# Binding the Helices and Loops of a Dihydroxyacetone Kinase Subunit

The binder covers a surface of helices and loops where exposed methionines and phenylalanines lie among serines and acidic side chains. This surface belongs to the dihydroxyacetone kinase phosphotransfer subunit from Williamsoniiplasma.

The target sequence, possibly one domain of the protein: MVDILVVSHSEDLAKSAIELLSEMKTEDFQLTYYGGIFDQNQKVFGSDPTLIAEKIEKTYHKNDLLIICDLGSSYMNSEMALSFLPSEIEKHILIHHGPFFESLLIAIVNNQEHFTGQQLSELISLETKQMY

The starting design, a 94-residue minibinder: RFIRDADDRRKVRRLIKILEEFEAQLEDNEDSDEVFRDAENAIRAVARFFGNYFDDDDFSERFLRFLRENGFDDKDDILDGLRFAKDLMREELE

Backbone model:
Amino acid sequence: MVDILVVSHSEDLAKSAIELLSEMKTEDFQLTYYGGIFDQNQKVFGSDPTLIAEKIEKTYHKNDLLIICDLGSSYMNSEMALSFLPSEIEKHILIHHGPFFESLLIAIVNNQEHFTGQQLSELISLETKQMY
Amino acid sequence: RFIRDADDRRKVRRLIKILEEFEAQLEDNEDSDEVFRDAENAIRAVARFFGNYFDDDDFSERFLRFLRENGFDDKDDILDGLRFAKDLMREELE
């Protein structure tokens, strides 16, 4: 079983994507999000690798955690966040490379109790390549 | 002090590579407020990492002093910050 964290520049985008796709969720895995940052107490679009690392630590318990990102710079800051984690946690965190919505959809509907993060990520990559 | 632990060196090399990727995006004239913010946050996160993880307050203070004097007002400021952070981290690996 793989827990899923959506990292997005927009909290509303991540929340809405999860809300929509949760209708198709049949397995009992964590599906959560991190999005946006605060600039002078106003929420703006962006990502912060320190906050991503904090969210990973709050989310990780025992299942592998797969991170799905909306844009390339969210991906870069999620990778940076891995350096901020204890290595015992880091080895269970995987960041998926692929188109955002399609990757999230395939992850939610195909997740299985025996999957590792690597196995789910490989499945997503195979399925999304067939779309193009 | 210098970084000898293999796992710590791996983490620092990853940070350097990521800052190189941010630098490359900005040099190719990919000008979005989101990329600028993400790069600024990445630069600031390096300072916090060395202060917290390595307990290296001298590294963090040198870095924060540079950032106060340099600012983050435009693309050149961000590029200068990325380059400063990479150079300082490379010193720790040598």

All structures and binding outcomes here are computed, and none is measured. Each variant changes the binder and is compared with the incumbent, the best design so far.

## The first helix

What follows from Gln25Ser, in the binder's first helix? Predicted affinity decreases. Both side chains only graze the target's Met76, so local contacts explain little. Farther away, the binder's Arg14 loses its hydrogen bond to the target's Ser83.

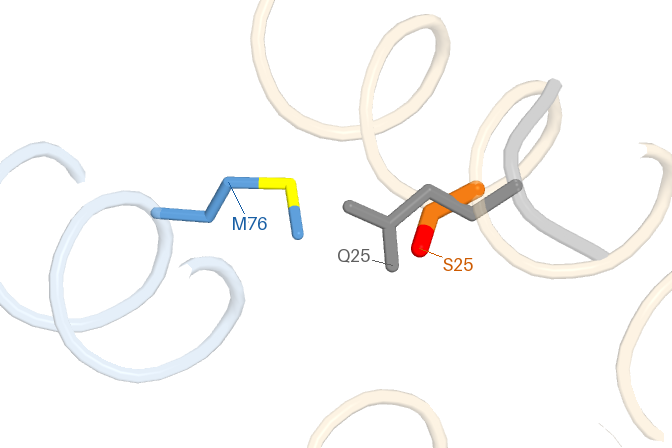
Gln25Ser beside the target's Met76, with the old side chain gray, the new one orange and target residues blue. Only one of the repeated predictions is pictured each time, with dashes for its possible hydrogen bonds; the text follows the consensus of the predictions, so the two can differ.

How does Gln25Glu fare with the loop change Asp73Ser? The pair is predicted to be neutral and is not kept. Glutamate gives up the faint touch on the target's Met76, and binder position 73 has no lasting contact either way. Serine's poorer helix-forming tendency might explain why it fares worse than glutamate at 25.

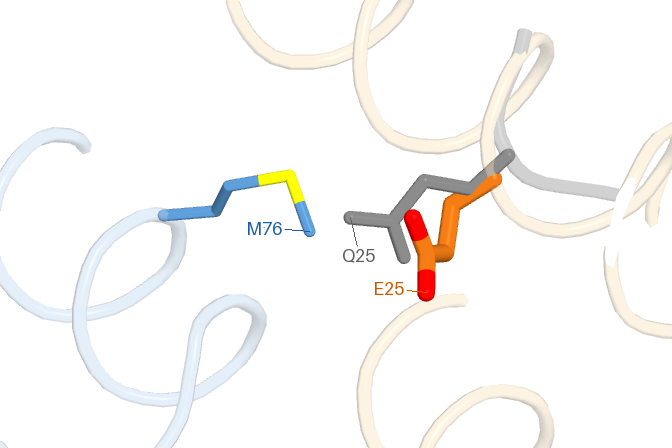
Gln25Glu near the target's Met76.

What does Lys11Met do, earlier in this helix? It is predicted to be deleterious. Methionine still rests against the target's Ser83 but loses lysine's hydrogen bonds to that residue and to the Leu85 backbone. The binder's Asp7, Arg10 and Arg14 also lose polar links, suggesting that lysine helps organize this patch.

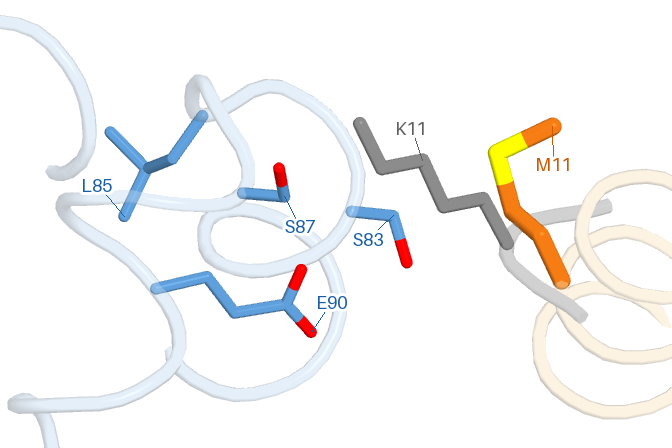
Lys11Met with the target's Ser83, Leu85, Ser87 and Glu90.

## Around the target's Thr50 and Met80

How does Arg48Gln, in the second helix, compare? Predicted affinity holds steady, and the incumbent stays. Arginine forms a salt bridge with the target's Asp48 and a hydrogen bond with Thr50, whereas glutamine merely brushes Thr50. These bonds seem to add little, as is common when water competes for them.

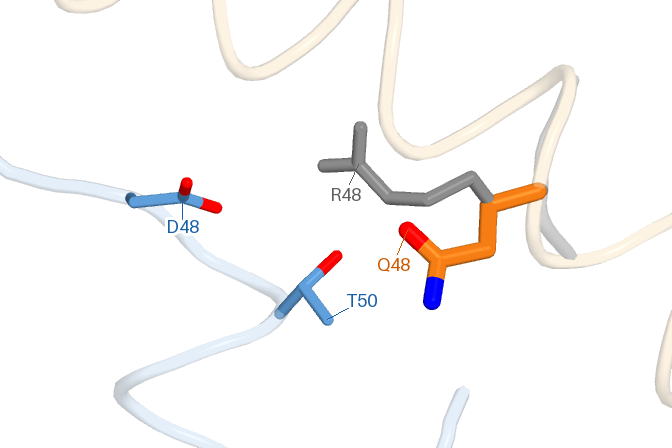
Arg48Gln with the target's Asp48 and Thr50.

What comes of Leu15Val, in the first helix? Predicted affinity increases, making this variant the incumbent. Leucine lies against the target's Met80, Ser83 and Phe84, and valine keeps only Met80. The smaller side chain may let the helices settle differently, since the binder's Arg14 now meets the target's Leu82 and its Val46 meets Met80.

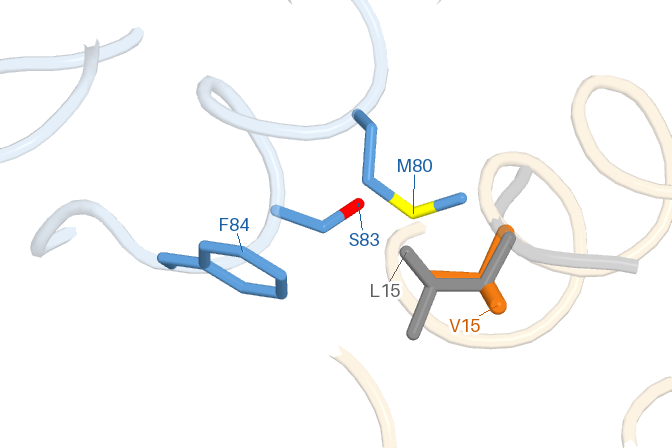
Leu15Val with the target's Met80, Ser83 and Phe84.

## The second helix

What happens with Arg37Met and Phe49Val together? The pair is predicted to be strongly deleterious. Methionine keeps arginine's contact with the target's Ile37 but loses Val44 and a hydrogen bond to the Phe45 backbone. Valine still touches the target's Phe84, with less surface to offer than an aromatic ring. Either change could be responsible.

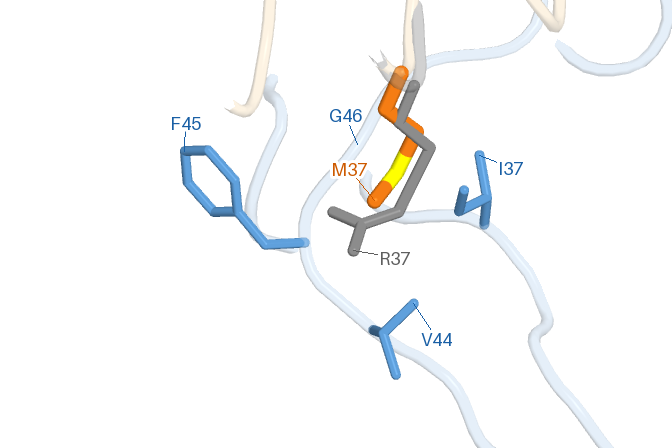
Arg37Met with the target's Ile37, Val44 and Phe45.

And Asp38Ser on its own? It is predicted to be neutral and is set aside. Aspartate's hydrogen bonds to the target's His9, Ser47 and Ser73 side chains disappear, while the bonds to the Ser47 backbone and from the binder's backbone to Asn77 survive. The binder's Glu34 picks up Ser73, perhaps compensating.

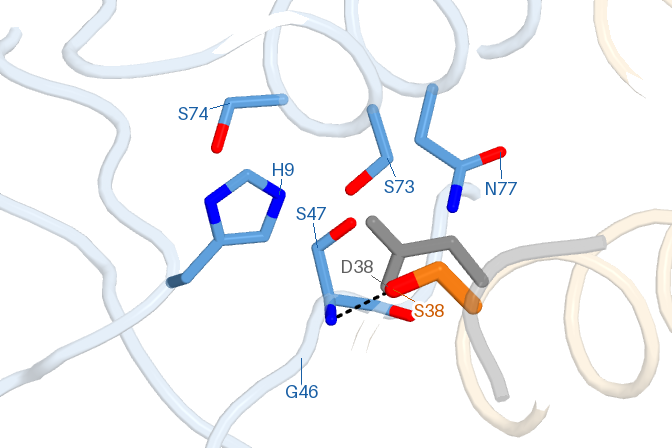
Asp38Ser with the target's His9, Ser47, Ser73 and Asn77.

Where do Arg37Gln, Val46Phe and Phe50Tyr lead? Predicted affinity decreases. Glutamine, like methionine, retains only the target's Ile37. The new phenylalanine hardly reaches the target's Met80, where valine fitted, and tyrosine loses contact with Phe84. All three positions give something up, so the cost cannot be pinned on one.

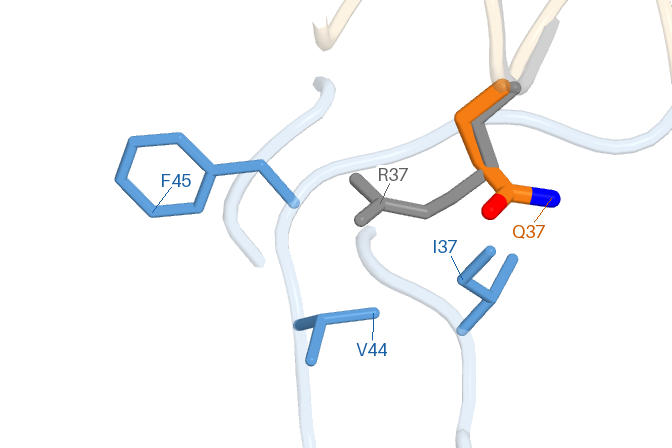
Arg37Gln with the target's Ile37, Val44 and Phe45.

What about Leu19Phe, in the first helix, with Arg37Asp and Asn41Gln? This variant is predicted to be deleterious. Position 19 stays on the target's Met80, but the short aspartate loses all of arginine's contacts. Glutamine trades a hydrogen bond to the target's Ser47 backbone and contact with Asp48 for packing against Ile37 and Ser47. Arginine's reach may matter, though no variant isolates it.

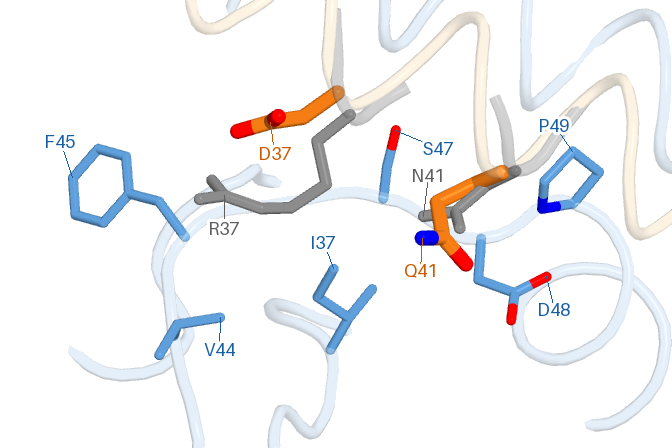
Asn41Gln and Arg37Asp with the target's Ile37, Val44, Phe45, Ser47 and Asp48.

## Across both helices

How do Ile18Val and Ala45Gly, one in each helix, perform? The pair is predicted to be beneficial and joins Val15 in the incumbent. Valine preserves isoleucine's contacts with the target's Met76, Glu79 and Met80. Glycine gives up alanine's packing against the target's Pro49 and Phe84, only skimming Thr50 and Phe84. The binder's Lys17 gains a salt bridge to the target's Glu79, so less bulk at one or both positions may allow a closer fit.

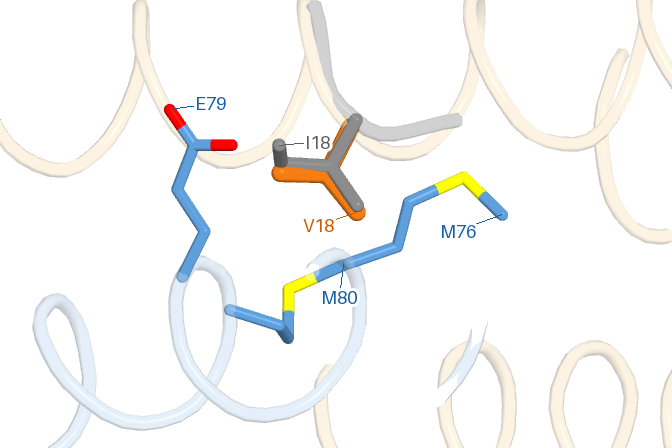
Ile18Val with the target's Met76, Glu79 and Met80.

What is the effect of Arg48Phe with Glu94Ala, at the chain's end? Predicted affinity decreases. Phenylalanine keeps contact with the target's Thr50 but cannot hydrogen-bond to it, and position 94 makes no stable contact in either form. Glutamine was tolerated without that bond, so a likelier cause may be the binder's Phe50 leaving the target's Ser83 and Phe84.

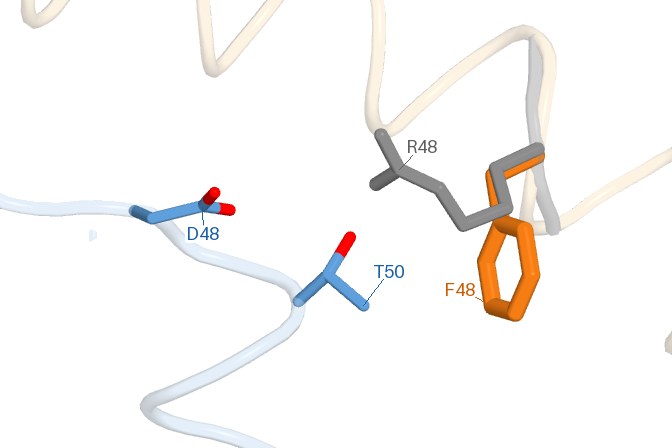
Arg48Phe with the target's Asp48 and Thr50.

How does the trio Lys11Pro, Glu34Asp and Phe50Glu behave? Predicted affinity decreases sharply. Proline, which tends to distort helices, holds the target's Ser83 but loses the bond to Leu85. Aspartate keeps the target's His9 but not Phe45, and glutamate abandons Ser83 and Phe84, placing a charge where a ring had packed. Any of these could contribute.

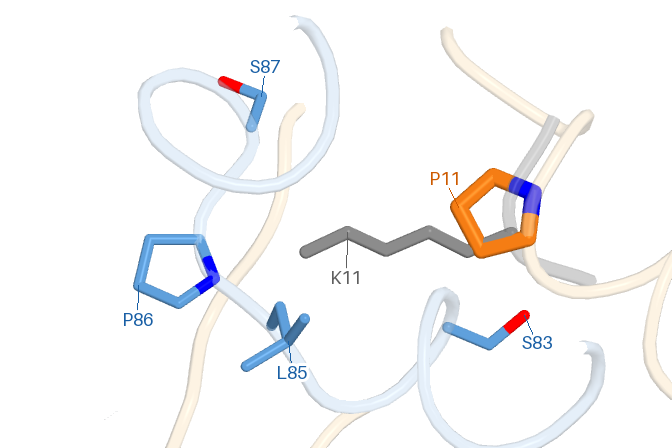
Lys11Pro with the target's Ser83, Leu85, Pro86 and Ser87.

What results from Glu34His and Gly45Leu, both in the second helix? The combination is predicted to be highly deleterious. Histidine adds the target's Leu71 to His9 and Phe45, and leucine presses against Pro49, Thr50 and Phe84. Yet the first-helix contacts gained with Ile18Val and Ala45Gly vanish, including the salt bridge to the target's Glu79. The added bulk may wedge the partners apart.

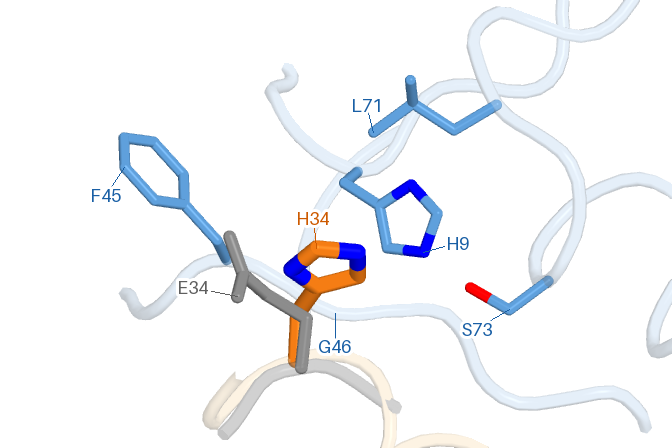
Glu34His with the target's His9, Phe45 and Leu71.

## The edges of the interface

What do Glu34Leu, Asn41Leu and the loop change Gly71Pro bring? Predicted affinity increases, and all three enter the incumbent. Leu34 keeps glutamate's contacts with the target's His9 and Phe45, without the charge. Leu41 exchanges a hydrogen bond to the target's Ser47 for contact with Ile37, while staying against Asp48. Position 71 has no steady contact before or after. Nonpolar burial or a stiffer loop could help, but their shares are unknown.

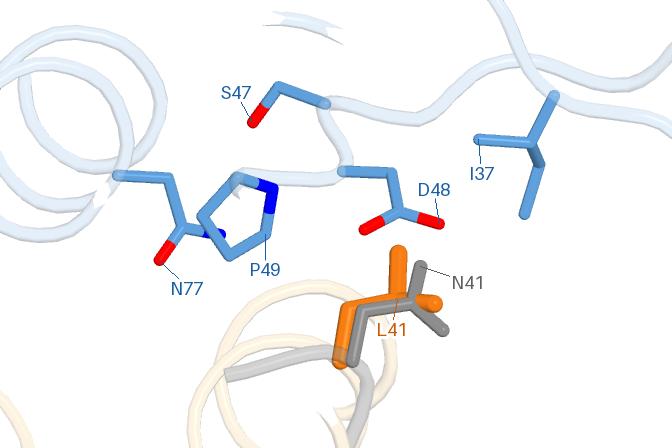
Asn41Leu with the target's Ile37, Ser47 and Asp48.

How does Arg48Phe fare alongside Glu21Asn, in the first helix? The pair is predicted to be neutral and is not adopted. Asparagine removes a negative charge near the target's Glu79 but loosens the contact with Met76, effects that may cancel. Phenylalanine rests on the target's Thr50, as arginine does in this incumbent.

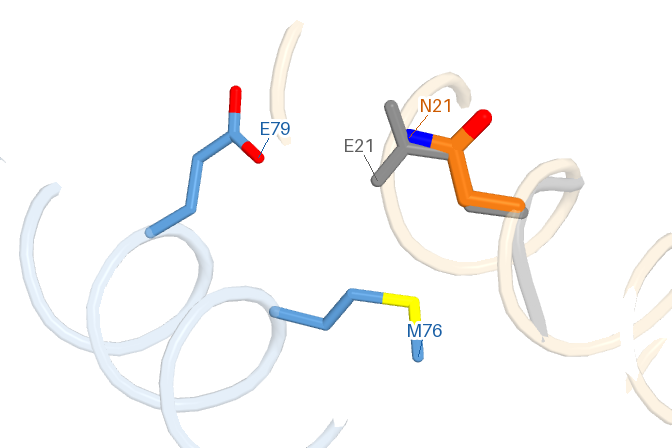
Glu21Asn with the target's Met76 and Glu79.

And Arg48Phe with the loop changes Tyr53Val and Phe72Gly? Predicted affinity decreases. Phe48 and Val53 both newly reach the target's Phe84, while the binder's Phe50 again leaves Ser83 and Phe84, and its Val46 leaves Met80. Position 72 stays clear of the target, though losing its ring could loosen the binder's fold. With Phe48 tolerated in the previous variant, the loop changes are the likelier cause.

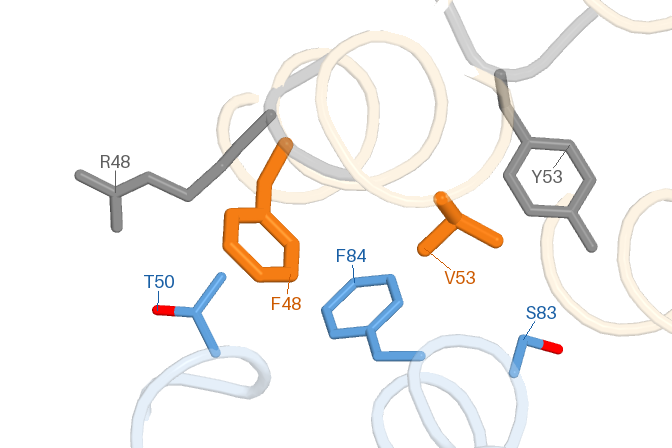
Arg48Phe and Tyr53Val with the target's Thr50, Ser83 and Phe84.

What do Arg14Gln and Asp33Lys, one in each helix, produce? Predicted affinity is essentially unchanged, so the incumbent stands. Glutamine only grazes the target's Glu79 and Ser83, losing arginine's contact with Leu82, hydrogen bond to Ser83 and salt bridge to Glu90. Position 33 has no lasting contact either way. The binder's Lys11 takes up a salt bridge with Glu90, which may offset the loss.

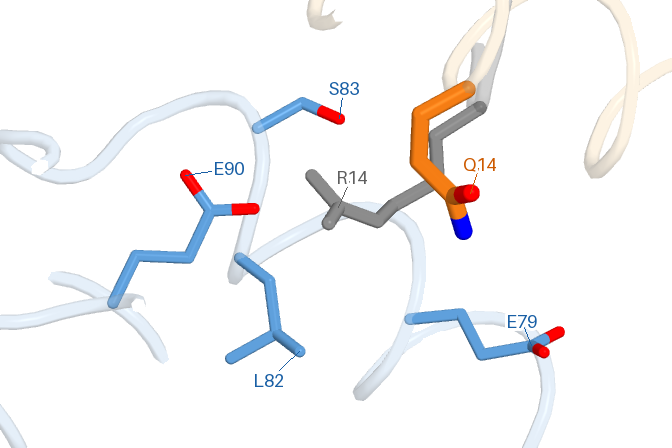
Arg14Gln with the target's Glu79, Leu82, Ser83 and Glu90.

## What the target wants

The best design carries Leu15Val, Ile18Val, Glu34Leu, Asn41Leu, Ala45Gly and Gly71Pro. Its predicted affinity is far higher than the starting design's, and its interface is modelled with confidence.

Its sequence: RFIRDADDRRKVRRVIKVLEEFEAQLEDNEDSDLVFRDAELAIRGVARFFGNYFDDDDFSERFLRFLRENPFDDKDDILDGLRFAKDLMREELE

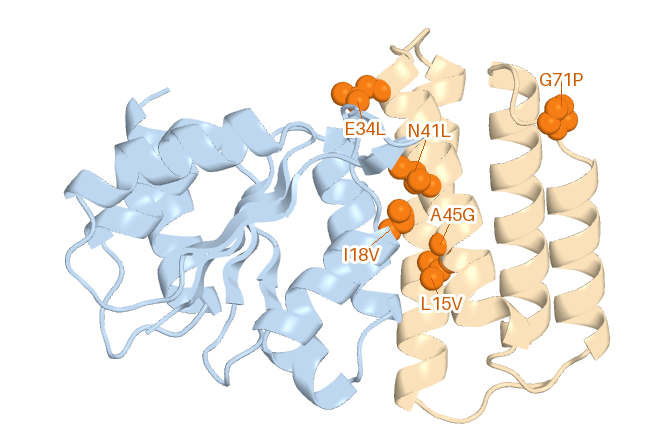
The final complex, with the target pale blue, the binder pale orange and side chains that differ from the start as orange spheres.

The predictions favor a compact nonpolar center. The binder's Val15, Val18, Leu19 and Val46 surround the target's Met80, while its Phe22 covers Met76 and its Phe49 and Phe50 meet Phe84. Leucines at binder positions 34 and 41 appear to suit the target's His9, Phe45 and Ile37, with glycine at binder position 45 leaving room nearby.

At the edges, the predictions favor Lys11 and probably Arg37, long basic side chains that hydrogen-bond to the target's backbone. Binder positions 14, 38 and 48 tolerate smaller, uncharged polar residues. The modelled results argue against serine at 25 and methionine at 11. Less certainly, because those changes come in groups, they also argue against proline at 11, bulk at 45 and anything that pulls the binder's Phe50 off the target's Phe84.